Researcher: The site on this Streptomyces Uma2 family endonuclease mixes exposed strand backbone, a proline-rich nonpolar patch and several charged side chains. A minibinder has to cover the nonpolar surface while finding partners for the polar groups it buries.

The target is MSPTPRGKHVGTIRRLRRQLESRLPSGTAAYEVTSVGMPDDPDDYATPDLVLLPDEWDEGDAWLADPADAVLAGEAISQSEKARDIGQKDGWYAVAGVAALLVIDPRHGTWAPYARPESGSYQERSGGKFGEDVPLPEPPALVVATDSFPRYGTGAVG

The starting binder is MKEVTFEELLKYKDSGQDVEFTWNGGKMSYPFSKKGHEPNDEYLAFFEKNKDKIKFFLRKRKRR

The two are predicted to dock like this:
């Protein structure tokens, strides 16, 4: 795990989870800080801030979730994260075959859903600013409000 | 792919028709009404609320 996240980072994830939690389809649950493995390499994994997995996952003993079971991964960009590192994250999730990725950037007040991983990249994406609705892909096909999502301080982080 | 108005899109509610739509310059897909699921009603509300900013396209059924 990287350095301890700031309050606004965890607050972003909390607000996202609150909107999803009671509206998820039956058999699907939201998990925070839960690792997802690369299919052919157990030493290659990502730990999204949020991931939607089957309910029964929390009844097992595994540490790595199967990316084929991950309906959506959610990532909130930390204040210190560099743009190059962000671009590599969506590539990783697409190669792993995670069905959808939502990236939320409190630095700039932006969001981007990605969907339909094929040949190592997501074929569909959108994006927008806080205050606009986020249409999540199917599944879960929910709409997320972002008007309450916090912004980091002065913006620019060097 | 055939562009349709929001009003034309409503003819396909509960049909299982895939819809592609633009949002903020990006493109997304939505299987319009897959099983009478509540998310279909939520997405329809999102479409209606933002129809002036969205272009809707009927996605051709997969050939073959």
């Amino acid at each position: 795990m990287s350095p301890t996240p700031r309050g606004k980072h965890v607050g972003t994830i909390r607000r996202l989870r609150r909107q999803l939690e009671s509206r998820l389809p039956s058999g699907t649950a939201a998990y925070e800080v839960t690792s997802v493995g690369m299919p052919d390499d157990p030493d290659d994994y990502a730990t999204p801030d949020l991931v939607l997995l089957p309910d029964e996952w929390d009844e097992g003993d595994a540490w790595l979730a199967d990316p084929a079971d991950a309906v959506l991964a959610g990532e909130a960009i930390s204040q210190s994260e560099k743009a190059r590192d962000i671009g590599q994250k969506d590539g990783w999730y697409a190669v792993a075959g995670v069905a959808a990725l939502l990236v939320i950037d409190p630095r700039h007040g932006t969001w981007a859903p990605y969907a339909r991983p094929e040949s190592g990249s997501y074929q569909e994406r959108s994006g927008g600013k806080f205050g606009e609705d986020v249409p999540l892909p199917e599944p879960p096909a929910l709409v997320v409000a972002t008007d309450s999502f916090p912004r980091y301080g002065t913006g620019a982080v060097g | 792919m055939k562009e349709v108005t929001f009003e034309e899109l409503l003819k396909y509610k509960d049909s299982g028709q895939d819809v592609e739509f633009t949002w903020n310059g990006g493109k997304m897909s939505y299987p319009f009404s897959k099983k009478g699921h509540e998310p279909n009603d939520e997405y329809l509300a999102f479409f209606e609320k933002n129809k002036d900013k969205i272009k809707f396209f009927l996605r051709k059924r997969k050939r073959r």

How do they meet?

Modeller: The binder's second strand pairs with the target's backbone, Lys27 against target Arg125. Binder Phe21, Trp23, Tyr43 and Phe46 gather around target Pro135. Every structure and outcome here is computed, and none has experimental confirmation.

Researcher: Is the p.Trp23Arg+p.Arg59Glu variant a stronger binder than the starting design?

Modeller: No, it is predicted to be weaker. Binder Trp23, in the first strand, rests on target Trp111 and Pro135, while loop residue Arg59 forms a salt bridge with target Glu124. The variant has no reliable placement. Losing the ring or putting acid against acid could each be responsible.

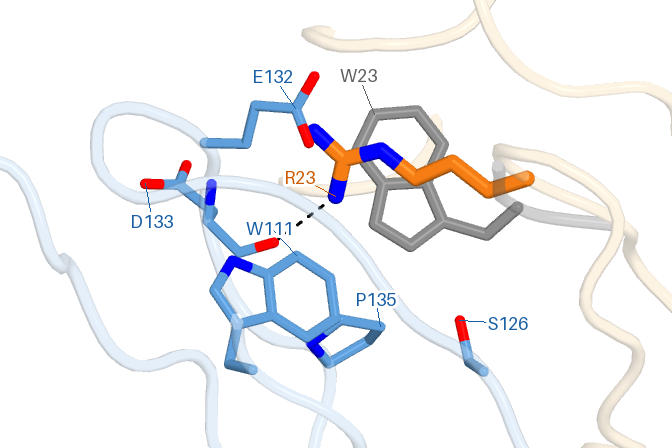
The p.Trp23Arg change near target Trp111, Ser126 and Pro135, with the old side chain gray, the new one orange and target residues blue. In every panel, a dashed line is a polar contact in that particular model; the discussion ignores those that don't recur across predictions.

Researcher: Should p.Phe21Val+p.Gly26Phe bind worse than the running best?

Modeller: Yes, the prediction is worse. Binder Phe21 lies against target Pro135, and Gly26, in the second strand, only grazes target Arg125 and Ser126. No convincing complex emerges. Valine may fall short of the proline, or the new ring may crowd the strand pairing.

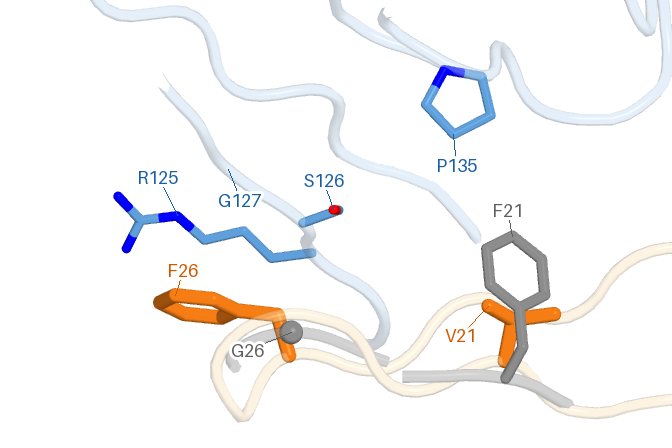
The p.Phe21Val+p.Gly26Phe changes with target Arg125, Ser126, Gly127 and Pro135.

Researcher: Should I expect p.Gly36Ala+p.Glu42Ile+p.Tyr43Phe to leave binding intact, or change it?

Modeller: Expect a change for the better, so this becomes the running best. In the binder's second helix, Ile42 trades a salt bridge with target Arg23 for packing against that arginine and Val143. Phe43 gives up tyrosine's hydrogen bond to the target's Leu136 backbone, but adds packing on Leu136 and Pro137. Loop position 36 has no lasting contact either way. The patch seems to suit nonpolar side chains, though no single change can take the credit.

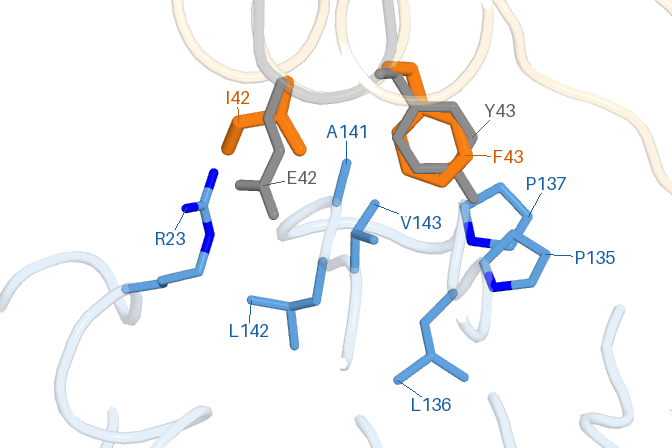
The p.Glu42Ile+p.Tyr43Phe changes with target Arg23, Leu136, Pro137 and Val143.

Researcher: Judge p.Leu10Lys+p.Pro31Glu: does binding drop?

Modeller: No, predicted binding climbs, and both changes stay. Neither binder position, 10 in the first helix or 31 in the second strand, holds a steady contact in the running best or the variant. Elsewhere, binder Trp23 gains packing on target Glu132 but loses a hydrogen bond to the Asp133 backbone, and binder Met28 regains target Arg125. Any benefit is presumably indirect.

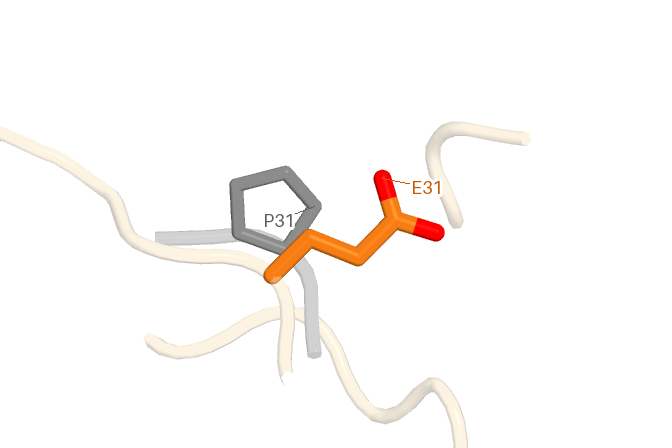
The p.Pro31Glu change, with no target residue near enough to draw.

Researcher: Is p.Met28Tyr+p.Phe43Tyr stronger than the running best?

Modeller: No, it is predicted to be far weaker, with no dependable binding arrangement. Binder Met28 reaches from the second strand to target Pro113, Arg125, Ser126 and Pro137, and Phe43 covers the nonpolar patch. The starting design accommodates Tyr43, so I suspect the rigid ring replacing flexible methionine, although the two changes aren't separated.

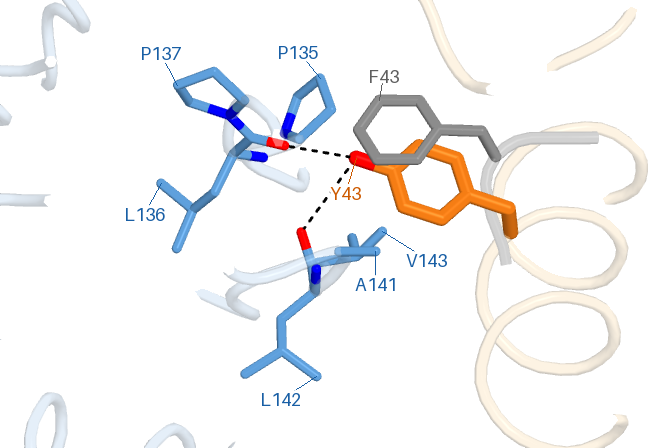
The p.Phe43Tyr change with target Pro135, Leu136, Pro137 and Val143.

Researcher: Would p.Phe21Trp+p.Asn24Lys+p.Phe46Tyr bind worse than the running best?

Modeller: Yes, far worse in the prediction. Binder Phe21 and helix residue Phe46 both touch target Pro135, while loop residue Asn24 hydrogen-bonds to the target's Gly127 backbone. The variant finds no clear seat. Larger rings might crowd the proline, and lysine may be too long for asparagine's bond.

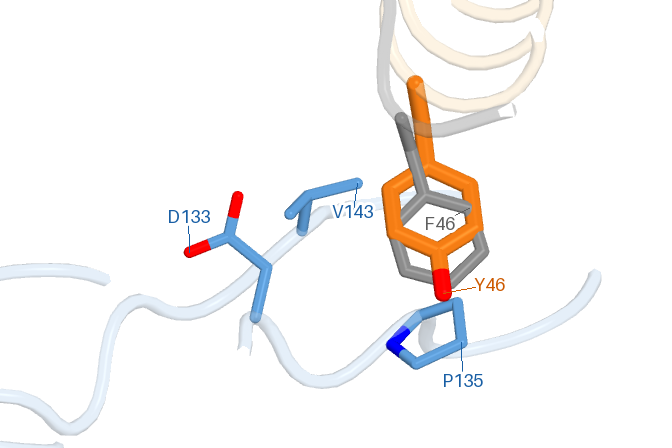
The p.Phe46Tyr change with target Asp133, Pro135 and Val143.

Researcher: Does p.Pro39Ser+p.Arg59Met leave binding intact, or alter it?

Modeller: It alters predicted binding for the better, and both are carried forward. In the binder's second helix, Pro39 leans on target Ala141, whereas Ser39 hydrogen-bonds to the target's Pro140 backbone, something proline cannot donate to. Binder Met59 loses the salt bridge to target Glu124 and gains no stable contact. The new bond may explain the gain, and the bridge appears dispensable.

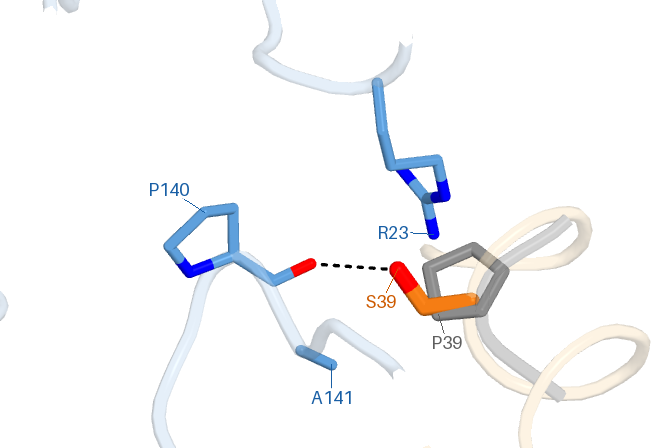
The p.Pro39Ser change with target Arg23, Pro140 and Ala141.

Researcher: With p.Glu38Met+p.Lys49His, does binding drop?

Modeller: Yes, predicted binding drops sharply, and the placement becomes uncertain. Both sit in the binder's second helix, where Glu38 just brushes target Arg23 and Lys49 forms a salt bridge with target Asp133. Histidine is shorter and mostly neutral, so losing that bridge is a plausible cause.

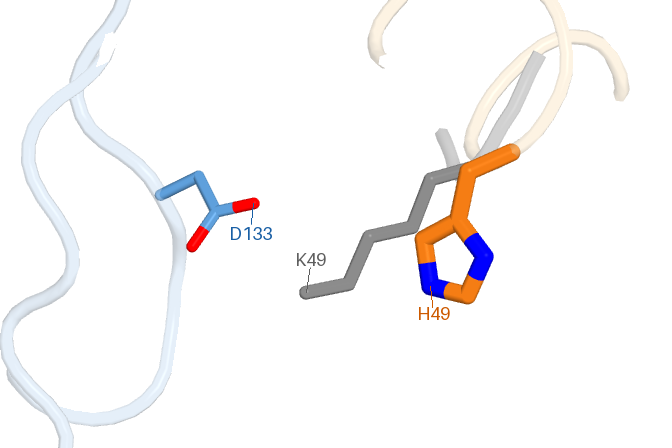
The p.Lys49His change with target Asp133.

Researcher: Is p.Trp23Phe+p.Ile42Ala a stronger binder than the running best?

Modeller: No, it is computed to be much weaker. Binder Trp23 spans target Trp111, Glu132 and Pro135, and Ile42 covers target Arg23 and Val143. Both replacements are smaller, and the variant has no trustworthy pose. I infer that too little nonpolar surface remains at one or both places.

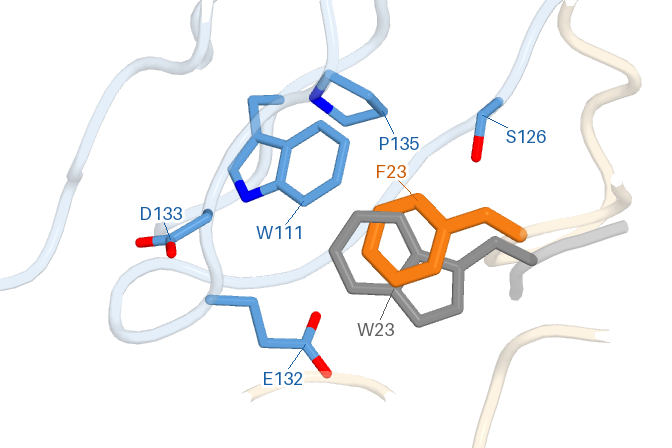
The p.Trp23Phe change, overlaid on the earlier design's pose, with target Trp111, Glu132 and Pro135.

Researcher: Should p.Asn24Glu+p.Ser29Asn bind worse than the running best?

Modeller: Yes, it is expected to bind worse. Binder Asn24 hydrogen-bonds to target Glu132 and the Gly127 backbone, while Glu24 keeps neither bond, perhaps repelled by Glu132. In the second strand, Asn29 preserves serine's backbone hydrogen bond with target Glu124, but the side-chain bond gives way to simple packing. Either loss could matter.

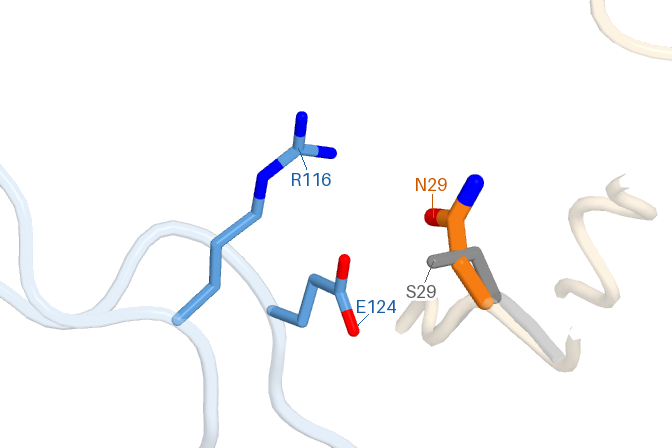
The p.Ser29Asn change with target Arg116 and Glu124.

Researcher: Should I expect p.Phe46Lys+p.Arg63Tyr to preserve binding, or change it?

Modeller: Expect a large change for the worse, with no credible complex. Binder Phe46 sits on target Asp133, Pro135 and Val143, and tail residue Arg63 lies against the like-charged target Arg116. Tyrosine would remove that repulsion, but lysine probably makes a poor cover for proline and valine, even with an aspartate nearby.

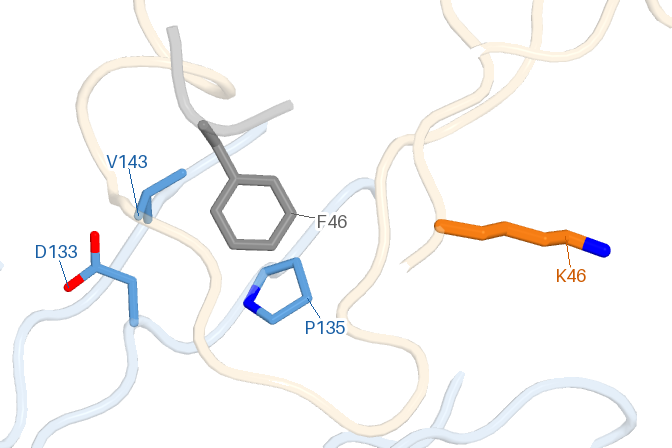
The p.Phe46Lys change, overlaid on the earlier design's pose, with target Asp133, Pro135 and Val143.

Researcher: Judge p.Asn24Tyr+p.Met28Leu: does binding fall?

Modeller: Yes, it falls steeply in the prediction, leaving no contacts to trust. Tyrosine may be too bulky for binder Asn24's bonds to target Gly127 and Glu132. Leucine is nonpolar but shorter and branched, and may not copy binder Met28's reach between target Pro113 and Pro137.

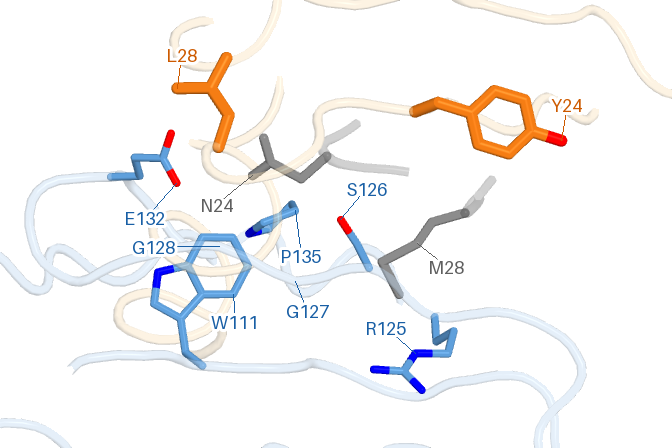
The p.Asn24Tyr+p.Met28Leu changes, overlaid on the earlier design's pose, with target Arg125, Ser126, Gly127 and Glu132.

Researcher: Is p.Ser29Asp+p.Phe46Leu stronger than the running best?

Modeller: No, the prediction is far weaker, without a settled pose. Binder Ser29 hydrogen-bonds to target Glu124, so aspartate would bring like charges together. Leucine keeps binder position 46 nonpolar, but lacks the flat face that phenylalanine offers target Pro135. Either could contribute.

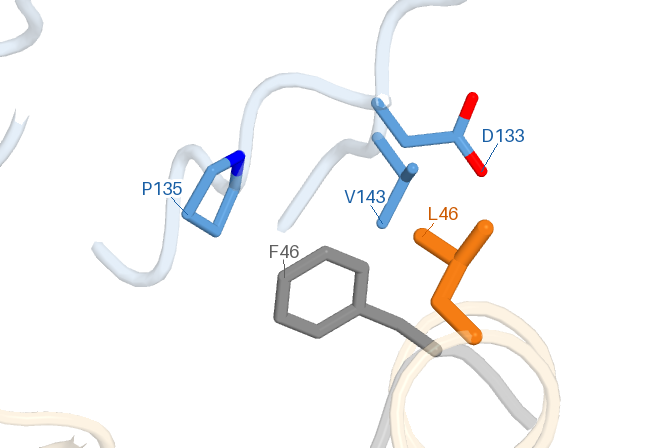
The p.Phe46Leu change, overlaid on the earlier design's pose, with target Asp133, Pro135 and Val143.

Researcher: Would p.Phe43Trp+p.Arg63Asn bind worse than the running best?

Modeller: Yes, it is modelled as much worse. Binder Trp43 keeps most of phenylalanine's partners but misses target Leu142, and Asn63 lets go of target Arg116. Binder Ser39 also loses its bond to target Pro140, and binder Trp23 its packing on target Glu132. The larger ring may nudge the helix out of position.

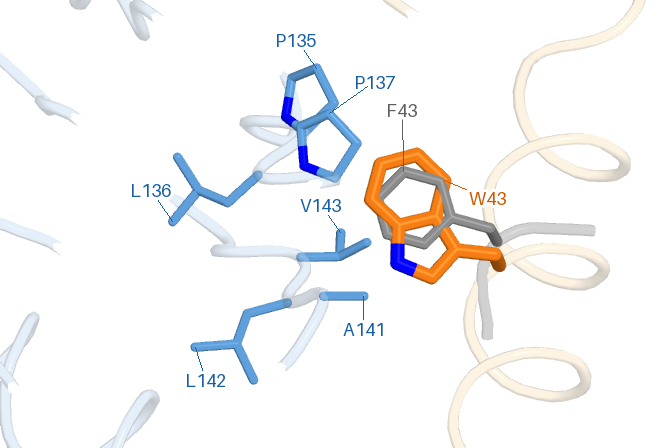
The p.Phe43Trp change with target Pro135, Pro137, Leu142 and Val143.

Researcher: Does p.Ser39Thr+p.Phe46Tyr+p.Arg63Phe leave binding intact, or change it?

Modeller: It changes predicted binding greatly for the worse. Binder Thr39 packs against target Ala141 instead of bonding to Pro140. Tyr46 keeps phenylalanine's partners, and Phe63 leaves target Arg116. Further off, binder Trp23 loses target Pro135 and its backbone bond to Ser126, and binder Asn24 stops packing on target Gly127. Small additions seem to unsettle a wider area.

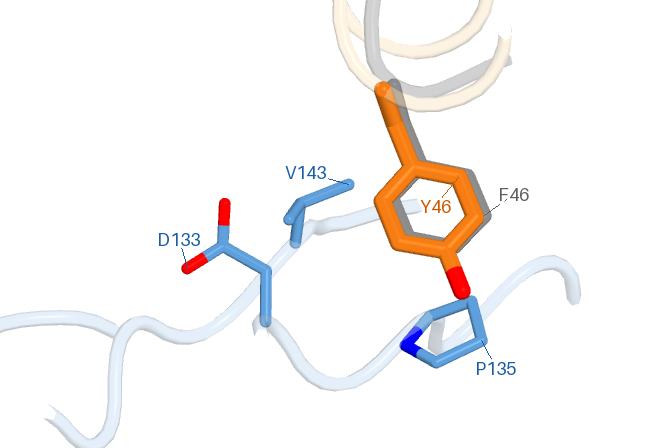
The p.Phe46Tyr change beside target Asp133, Pro135 and Val143.

Researcher: With p.Met28Asn+p.Phe46Ala, does binding drop?

Modeller: Yes, computed binding drops heavily, and no position on the target is convincing. Short, polar asparagine is unlikely to replace binder Met28 against target Pro113 and Pro137. Alanine removes binder Phe46's ring from target Pro135 and Val143. Both the strand and the helix probably lose grip.

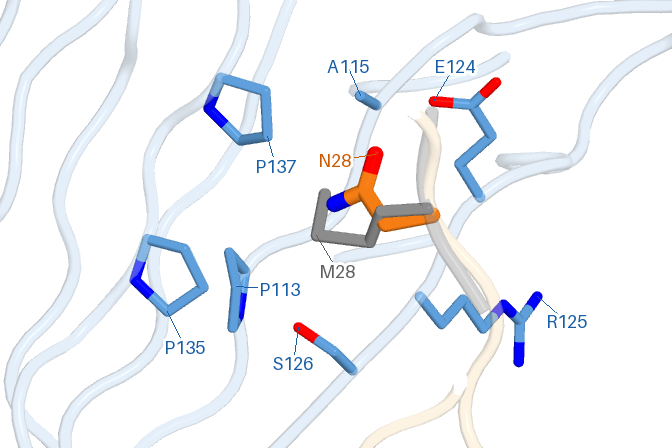
The p.Met28Asn change with target Pro113, Arg125, Ser126 and Pro137.

Researcher: Is p.Ser29Asn+p.Phe46Tyr a stronger binder than the running best?

Modeller: No, it is predicted to be far weaker, with no reliable arrangement. Binder Ser29's side-chain bond to target Glu124 and Phe46's fit on target Pro135 are both at stake. Asn29 still allows a pose when paired with Glu24, and every variant carrying Tyr46 fares very badly. That casts suspicion on the added hydroxyl, though it never appears alone.

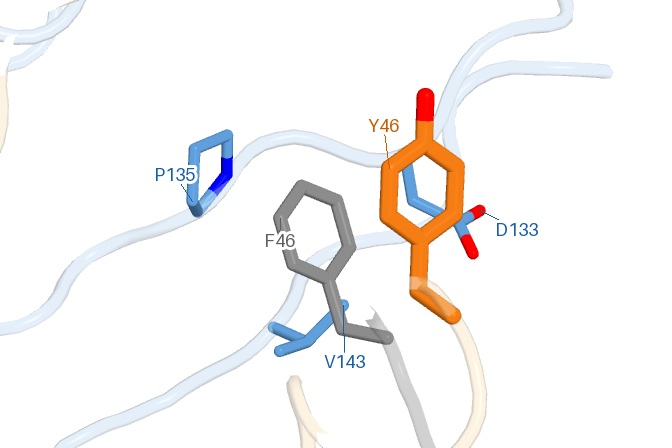
The p.Phe46Tyr change, overlaid on the earlier design's pose, with target Asp133, Pro135 and Val143.

Researcher: Should p.Glu20Leu+p.Met59Ile bind worse than the running best?

Modeller: No, it is predicted to bind better, and both changes stay. Neither binder position, 20 in the first strand or 59 in a loop, touches the target consistently before or after. Binder Phe21 gains packing on target Pro137, and binder Arg61 settles against target Arg116 despite their like charges. Leucine and isoleucine may help indirectly, but the contacts leave the cause open.

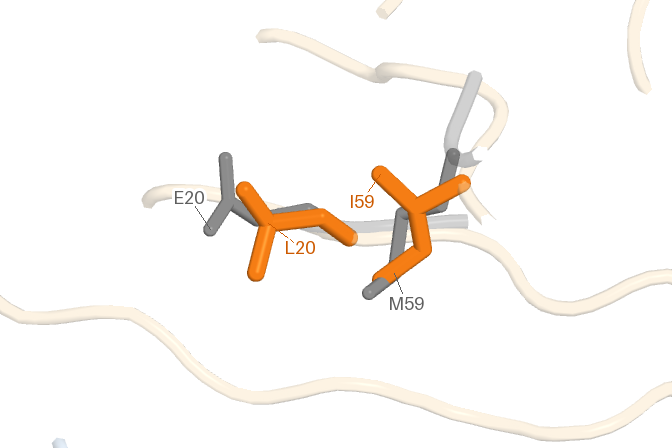
The p.Glu20Leu+p.Met59Ile changes, with no target residue near enough to draw.

Researcher: Which design comes out best overall?

Modeller: That last variant, which has a confidently modelled interface and is predicted to bind far better than the start. It carries p.Leu10Lys+p.Glu20Leu+p.Pro31Glu+p.Gly36Ala+p.Pro39Ser+p.Glu42Ile+p.Tyr43Phe+p.Arg59Ile.

Its sequence is MKEVTFEELKKYKDSGQDVLFTWNGGKMSYEFSKKAHESNDIFLAFFEKNKDKIKFFLIKRKRR

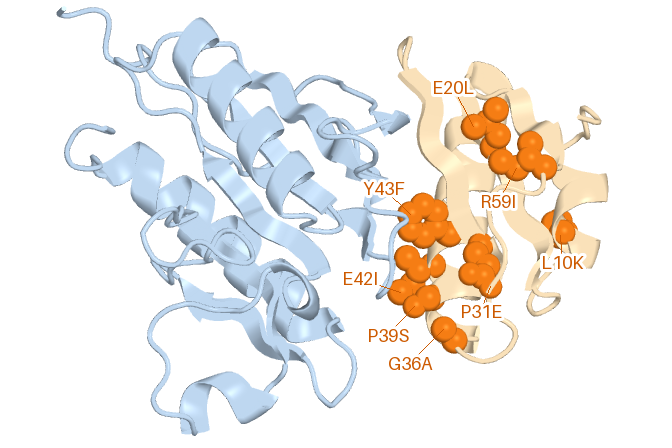
The whole final complex, with the target pale blue, the binder pale orange and side chains that differ from the start as orange spheres.

Researcher: So what does this target want from a binder?

Modeller: The predictions favor closely fitted nonpolar side chains over the target's stretch from Pro135 to Val143. On the binder, that means phenylalanine at 21, 43 and 46, tryptophan at 23, flexible methionine at 28 and isoleucine at 42.

Around that core, they favor keeping the backbone pairing of binder Lys27 with target Arg125, along with well-placed polar groups. Binder Asn24 bonds to target Gly127 and Glu132, Ser29 to Glu124, Ser39 to the Pro140 backbone, and Lys49 pairs with Asp133. Binder positions with little steady contact, such as 10, 20, 31, 36 and 59, offer room for change.

Because the changes come in groups, each preference is an inference. Still, the predictions argue against shrinking, enlarging or charging the core side chains, adding a hydroxyl at binder position 46, or placing acids beside target Glu124 and Glu132.